Minibinder variants against bacterial glucose 1-dehydrogenase

The surface that this 65-residue minibinder covered on bacterial glucose 1-dehydrogenase was built from several loops and parts of the neighboring helices. It included a cluster of aromatic side chains, a loop rich in proline and glycine, a stretch bearing methionine, isoleucine and leucine, and a helix face lined with alanines.

Target sequence: MKDFEDKVALVTGGASGIGAATAKLLARRGARVVLADMNAEKLSVVKAEIEAEGGMATIAVCNVTRDEDIAAAVTTAVETYGKLDYGVNNAGITGPIGPLVDYDLEAARSIVNIDLMAVISCMKEELKVMVPAGCGAIVNTSSIWGLTAGANFVAYTAAKHGVSGATKAAALEVAEQGIRINAIAPGFTYTPMISDQGLSIQKDSEAYKAGAANHPMNRWGEPEDMAQGIAWLLSDAASFTTGTILSIDGGFVAR

Starting binder sequence: MKQYEQYAKYPEEIKNLLNELVDLQNSDEPLDIPRLKELLDQIIDHKDEIDPSDLGDILFWLSFQ

Backbone model:
Amino acid sequence: MKDFEDKVALVTGGASGIGAATAKLLARRGARVVLADMNAEKLSVVKAEIEAEGGMATIAVCNVTRDEDIAAAVTTAVETYGKLDYGVNNAGITGPIGPLVDYDLEAARSIVNIDLMAVISCMKEELKVMVPAGCGAIVNTSSIWGLTAGANFVAYTAAKHGVSGATKAAALEVAEQGIRINAIAPGFTYTPMISDQGLSIQKDSEAYKAGAANHPMNRWGEPEDMAQGIAWLLSDAASFTTGTILSIDGGFVAR
Amino acid sequence: MKQYEQYAKYPEEIKNLLNELVDLQNSDEPLDIPRLKELLDQIIDHKDEIDPSDLGDILFWLSFQ
């Protein structure tokens, strides 16, 4: 299926995990993708994988804490591919785990800057292109902690609730202008870093089983589970969906 | 090594492993994957002595690395 033929997408956090899986899926379905991340080497790998399957991608080395890097990544989409149809604002970190009473507020500020302010900045730059064009779709990566809360994740929870809130506010502002803005809220995700590119945690291990048990479906999400939800929210199949935070979490927040 | 009150309830060996993990999480340096793997192996060796909620928090953090 090539339902994204002639579409141009920007994906932040595109060098790994959910972002890389999303970029590959969009390219496989016909989109031209700008891959944005700090890690130039990993970006080159993802680009090569997309091109090996016949897809089109270009790279924007981007620190999402720098507003000028975000603006440059959007400019790359317009200059390279002539437009911007989709924004996938996925870059983020969890930061350290710990109780609020002992929490390092410098780490907290960094989390808020990366996970929340960068998403707001990305939406701002993307909308500078999409509003005049009268079309576009944006998906932000929130979290299960953007819908509910985890003890010991105060800064992350605050940032991801902020993403959920910013998604709703931005969606309302542009709804009559042909632009939709939504978010996903992933559960625990079994990324290549965990499986076979670093930590070698196998699905039959006690570590995997412990994480899986947190989900009613008794498994971790896969990056592809998140990519499919993002692709649906970007697509015309979601034409009456804006301002929603879609949980993709194996039932985690439903209970 | 910084001592984190959230892990004060654990025996010294386990507490030291968990505190080092928090130090890795707080570091401005790129994540030291070989050391993280070694720490996680040691933490998992003690899993029956670690509160399931503490282990779950660690695994959630790993999801986004």

None of these binders was made or assayed; all structures and binding effects are predictions. Each variant was compared with the parent, meaning the best design up to that point.

The first variant, D57L/F60L, changed two residues in the binder's third helix. Asp57 had hydrogen-bonded to target Asn152 and touched Ile97 and Phe153, while Phe60 lay among target Thr94, Ile144, Trp145, Phe153, Tyr156 and Phe188. The variant ranked lower than the starting design and was dropped. It could not be placed reliably on the target. Leucine offers neither a hydrogen-bonding side chain nor an aromatic ring, so either loss may have mattered.

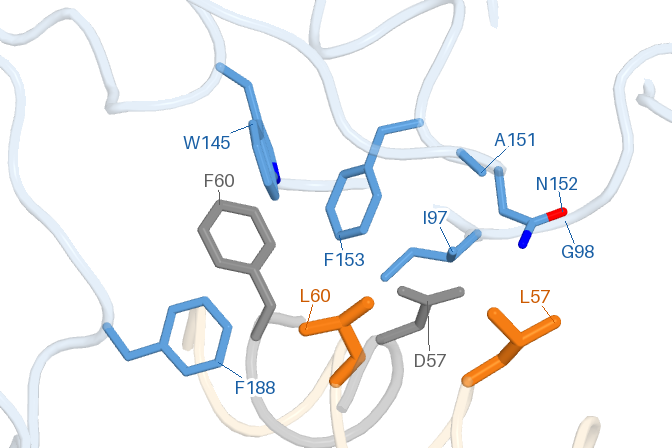
D57L/F60L near target Trp145, Asn152, Phe153 and Phe188, with old side chains in gray, new ones in orange and target residues in blue. Here and below, any dashes link polar atoms that lie close in one sampled model; the discussion ignores those that don't recur across predictions.

I44V shortened a residue in the binder's second helix that rested against target Ala207. The swap was predicted to be tolerated, with no gain, and the parent kept Ile44. Valine still reached Ala207 and also met Glu206, which suggests that this contact did not need isoleucine's extra carbon.

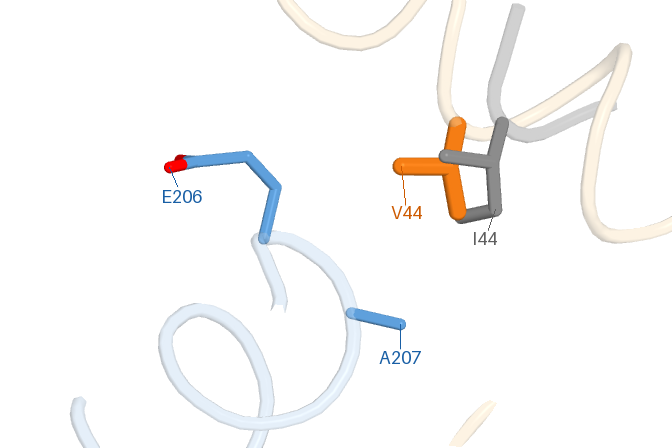
I44V beside target Glu206 and Ala207.

D57Y/L59Y put two tyrosines into the third helix, replacing the aspartate bonded to target Asn152 and a leucine that lay against target Ala207, Ala210 and Trp220. This variant was predicted to bind worse and was set aside. No dependable model of the complex emerged. The rings may have been too bulky, although the two swaps could not be judged separately.

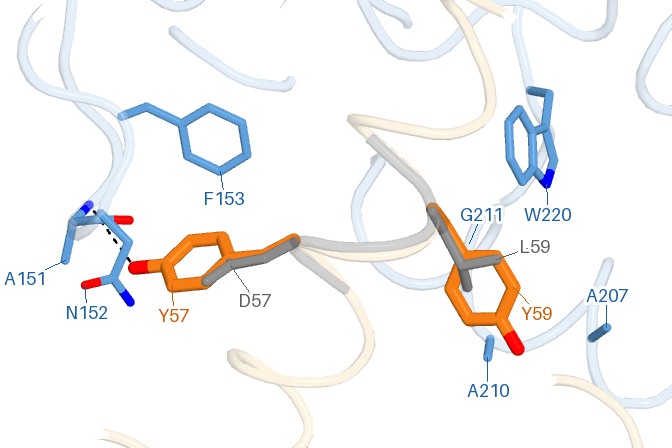
D57Y/L59Y with target Asn152, Phe153, Ala207, Ala210 and Trp220.

F60L on its own replaced the binder ring seated in the target's aromatic cluster. The swap was predicted to be damaging, so Phe60 stayed. The binding position was again uncertain, this time with Asp57 intact. Leucine is hydrophobic, but it probably lacked the reach and flat face needed to engage target Trp145, Phe153, Tyr156 and Phe188 together.

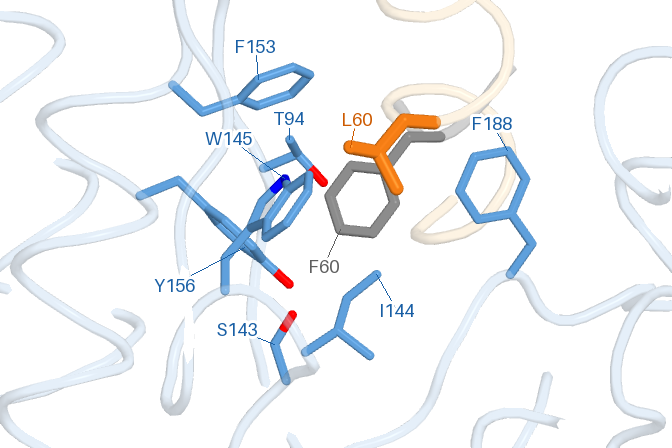
F60L among target Ile144, Trp145, Phe153, Tyr156 and Phe188.

F64Q replaced a phenylalanine at the end of the third helix that only grazed target Thr94 and Tyr156. The variant ranked higher and became the parent. Gln64 lightly touched the same residues, along with Gly187, Phe188 and Thr189. Nearby, binder Ser63 took over from Leu59 in contacting target Trp220 and lost its hydrogen bond to the Thr189 backbone. A flexible amide may have suited these hydroxyl and backbone groups better than a poorly seated ring did.

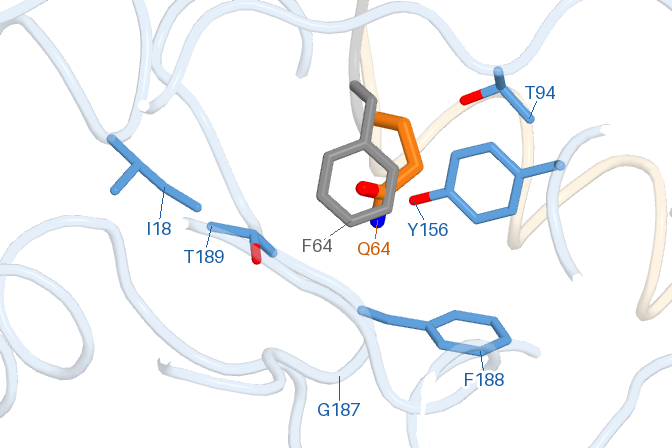
F64Q near target Thr94, Tyr156, Gly187, Phe188 and Thr189.

K37M/Q65I changed a second-helix lysine that lay against target Leu199 and hydrogen-bonded to its backbone, together with the binder's terminal glutamine, which touched target Met193. The pair was expected to reduce affinity and was not kept. Met37 held the Leu199 contact without the hydrogen bond, while Ile65 stayed on Met193 and bonded through its own backbone to target Thr191. With one bond lost and another gained, the contacts did not readily explain the result.

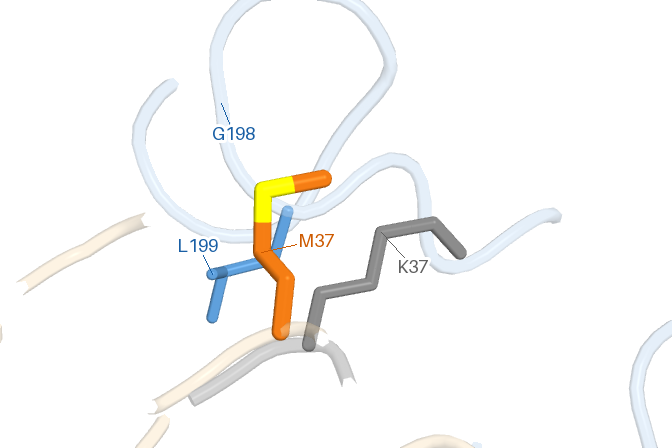
K37M beside target Gly198 and Leu199.

K37A cut the same lysine, with its two kinds of contact to target Leu199, back to a methyl group. It ranked about level with the parent, which was retained. Alanine made no hydrogen bond and scarcely reached Leu199, so the lysine apparently contributed little. The preceding result was therefore more likely due to Ile65, or to methionine itself, than to the loss of lysine.

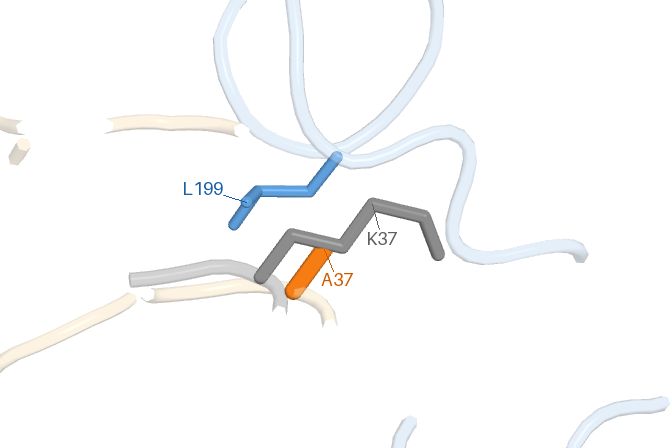
K37A next to target Leu199.

Q6I altered the binder's N-terminal loop, where Gln6 touched target Pro99 and hydrogen-bonded to the backbone of Ile97. Predicted binding was essentially unchanged, and the swap was not adopted. Ile6 kept the proline contact but gave up the bond. Binder Tyr4 gained contacts with target Gly98 and Pro99, and binder Leu59 with Phe188, while binder Leu62 eased away from Ile194 and Leu199. These gains and losses may have cancelled.

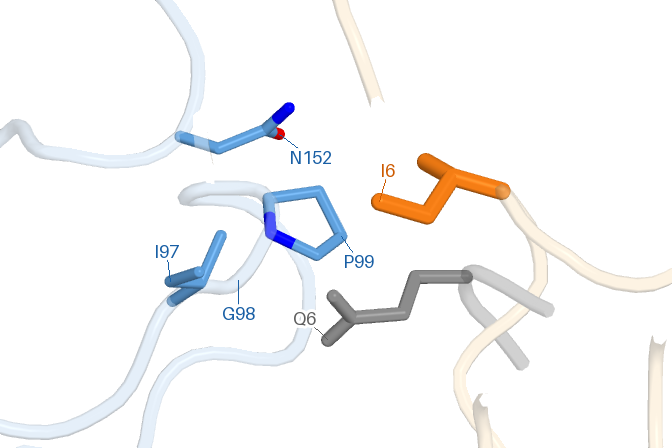
Q6I with target Ile97, Gly98, Pro99 and Asn152.

E5T/Q6L replaced that glutamine along with binder Glu5, which had only brushed target Asp102. The combination was predicted to be advantageous and joined F64Q in the parent. Thr5 hydrogen-bonded to Asp102, and Leu6 settled against target Ile97, Pro99 and Asn152. Binder Leu59 added contacts with target Phe188 and Gly211, although Asp57 lost its bond to Asn152. Threonine plausibly relieved repulsion between two acids, and leucine may have fitted the loop better than isoleucine, but neither swap was assessed alone.

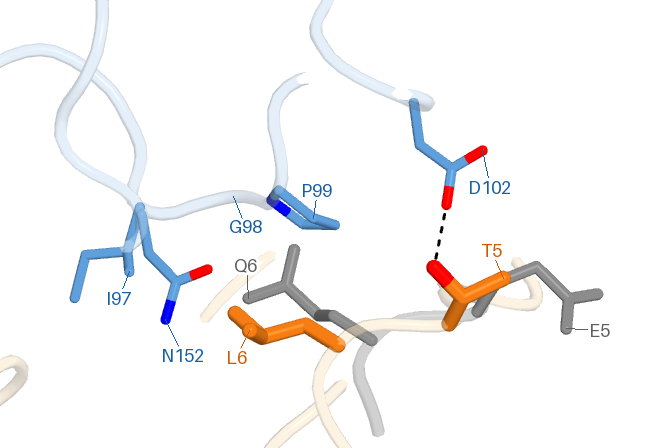
E5T/Q6L against target Ile97, Pro99, Asp102 and Asn152.

F60S/S63F moved a phenylalanine about one turn along the third helix. Binder Phe60 had occupied the aromatic cluster, and Ser63 had fitted against target Phe188, Thr189 and Trp220. The variant ranked far lower and was discarded. With no trustworthy bound arrangement, its contacts were unknown. Serine probably left the cluster unfilled, and a ring at position 63 may have added crowding instead of compensating.

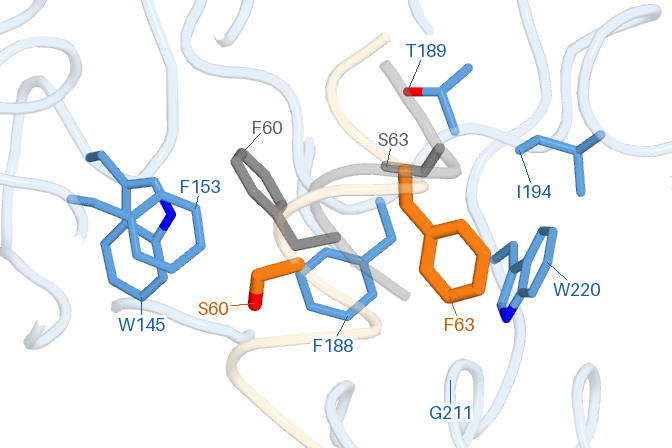
F60S/S63F near target Trp145, Phe153, Phe188, Thr189 and Trp220.

F60V/L62M exchanged the same ring for valine and put methionine in place of binder Leu62, then in light contact with target Ile194 and Leu199. Much worse binding was predicted, leaving the parent unchanged. This complex also could not be modelled with confidence. Valine is smaller than leucine and less favorable in a helix, so it was a plausible cause, though methionine may have shared the responsibility.

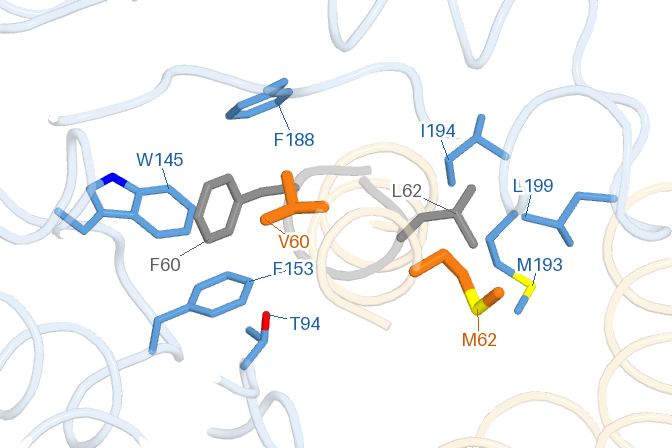
F60V/L62M with target Trp145, Phe153, Phe188, Ile194 and Leu199.

L62K placed a charge at that lightly engaged position facing target Ile194 and Leu199. This single swap was predicted to be severely damaging and was rejected. The binder no longer had a well-defined position on the target. Leucine's sparse contacts did not account for so large an effect, but lysine may have paid heavily for shedding water beside two hydrophobic residues, or disturbed the binder's own helix packing.

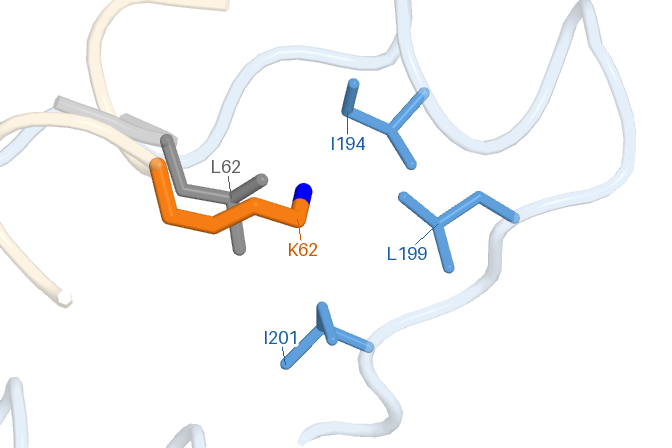
L62K facing target Ile194, Leu199 and Ile201.

Q25Y changed a residue in the binder's first helix that lay along target Pro96 and Ile97 and hydrogen-bonded to the Ile97 backbone. It ranked lower, and Gln25 was kept. Tyrosine lost those contacts and merely skimmed target Thr94. Binder Val22, Trp61 and Ser63 gained contacts with target Ile97, Phe153 and Ile194 respectively, but Leu59 and Ser63 both left target Phe188. The ring seemingly fitted this loop poorly and shifted the seating of the third helix.

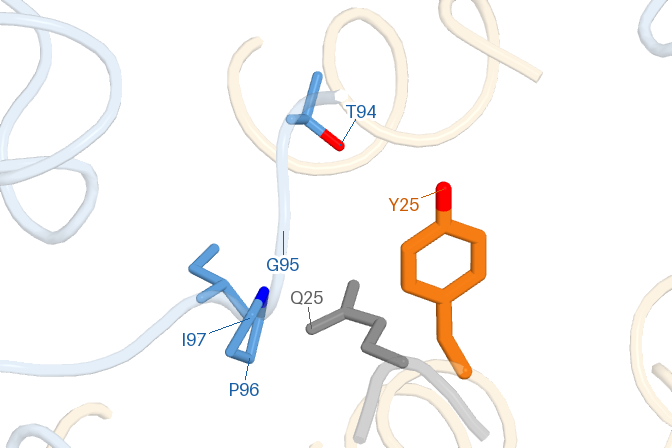
Q25Y beside target Thr94, Gly95, Pro96 and Ile97.

L36A/L55I changed two binder leucines, one in the second helix against target Leu199 and one in the third against target Ala210. Together the swaps were expected to enhance affinity, and both were carried forward. Each new side chain made only faint contact with its former partner. Elsewhere, binder Asn26 replaced Gln25 in bonding to the target Ile97 backbone, and Asp57 regained its bond to target Asn152, while Leu6 left Ile97 and Gln25 left Pro96. The benefit may have come from a resettling of the helices, and could not be assigned to either swap.

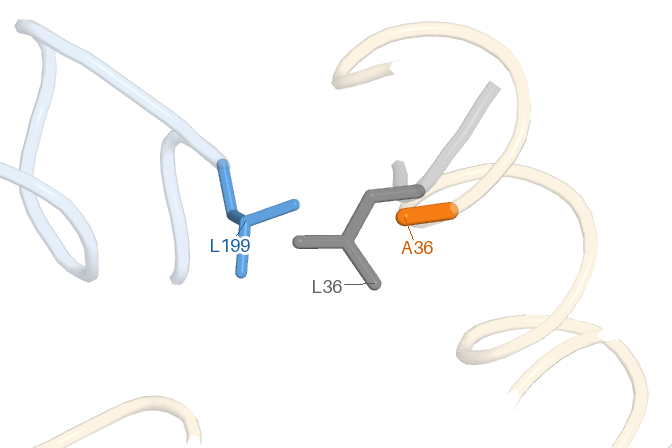
L36A next to target Leu199.

D57G/F60I removed the binder side chain that bonded to target Asn152 and touched Phe153, and replaced the ring in the aromatic cluster with isoleucine. The variant ranked far below the parent and went no further. Gly57 hardly met target Ile97 and Phe153, and Ile60 reached only Trp145 and Phe188. The bond to the Ile97 backbone also passed from binder Asn26 back to Gln25. An underfilled cluster, the missing Asn152 bond and glycine's tendency to loosen helices could all have contributed.

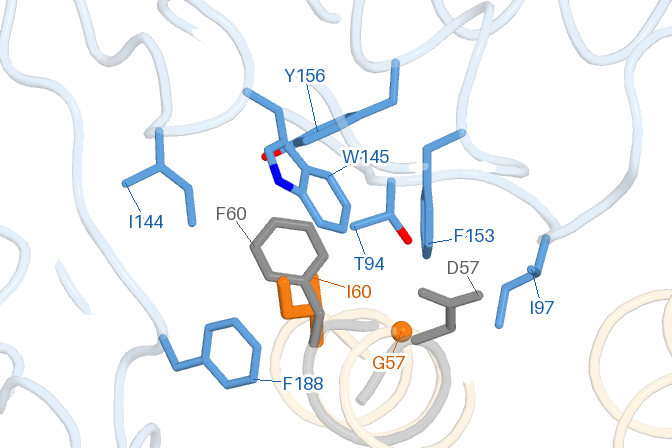
D57G/F60I among target Ile97, Ile144, Trp145, Phe153, Tyr156 and Phe188.

L31A/D57N trimmed a binder loop leucine that rested on target Met193 and neutralized the aspartate paired with target Asn152. A large loss of affinity was predicted, and neither swap was retained. Ala31 had no consistent target contact, while Asn57 stayed against Phe153 but bonded to the backbone of target Ala151 instead. Despite some new contacts elsewhere, binder Leu59 and Ser63 both withdrew from target Phe188. Reduced cover of Met193, the redirected hydrogen bond or both may have been responsible.

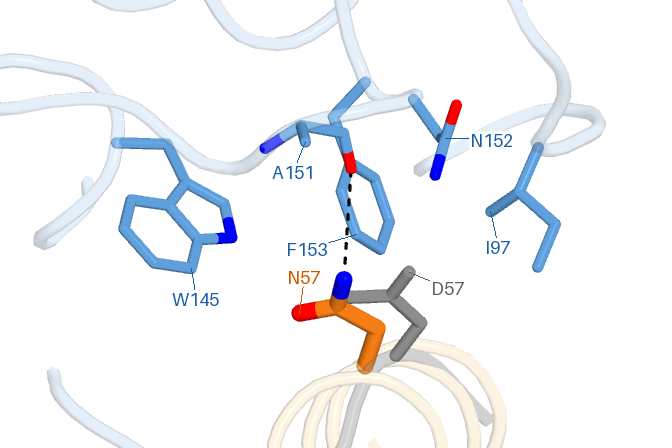
D57N near target Ala151, Asn152 and Phe153.

The best design overall carried E5T/Q6L/L36A/L55I/F64Q. It ranked far higher than the starting binder, and its interface was predicted with confidence.

Final binder sequence: MKQYTLYAKYPEEIKNLLNELVDLQNSDEPLDIPRAKELLDQIIDHKDEIDPSDIGDILFWLSQQ

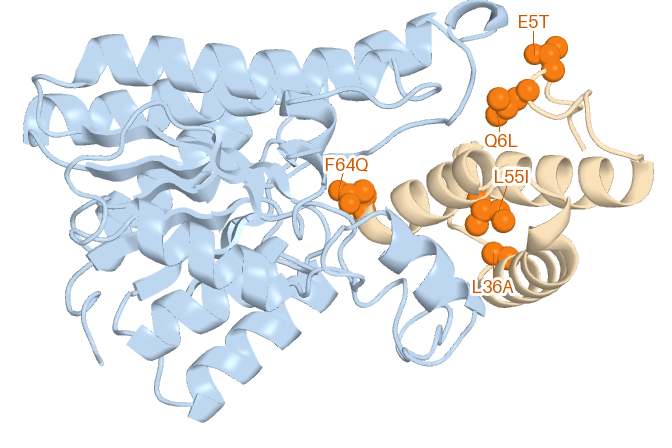
The whole final complex, with the target in pale blue, the binder in pale orange and side chains that differ from the start as orange spheres.

The predictions favored a binder anchored by its third helix, with phenylalanine at position 60 against target Ile144, Trp145, Phe153, Tyr156 and Phe188. Every variant with a smaller residue there ranked lower. They also favored leucine over lysine at position 62, near target Leu199, and aspartate at 57, bonded to target Asn152, although Asp57 was only ever changed alongside another residue. Binder Trp61, never varied, lay against target Thr94 and Ile97 and bonded to the Gly95 backbone. At position 64 glutamine was preferred to phenylalanine, and in the final model it hydrogen-bonded to target Tyr156.

Around that core, the models favored binder Thr5 and Leu6 as a pair facing target Asp102 and Pro99, amide side chains at 25 and 26 near the target Ile97 loop, and Ala36 together with Ile55. Binder positions 37 and 44 tolerated smaller side chains. The predictions argued most directly against losing the ring at 60, placing lysine at 62 or placing tyrosine at 25. On the weaker evidence of paired swaps, they also discouraged aromatic bulk at 59 or 63, isoleucine at 65, and shortening binder Leu31 where it covered target Met193.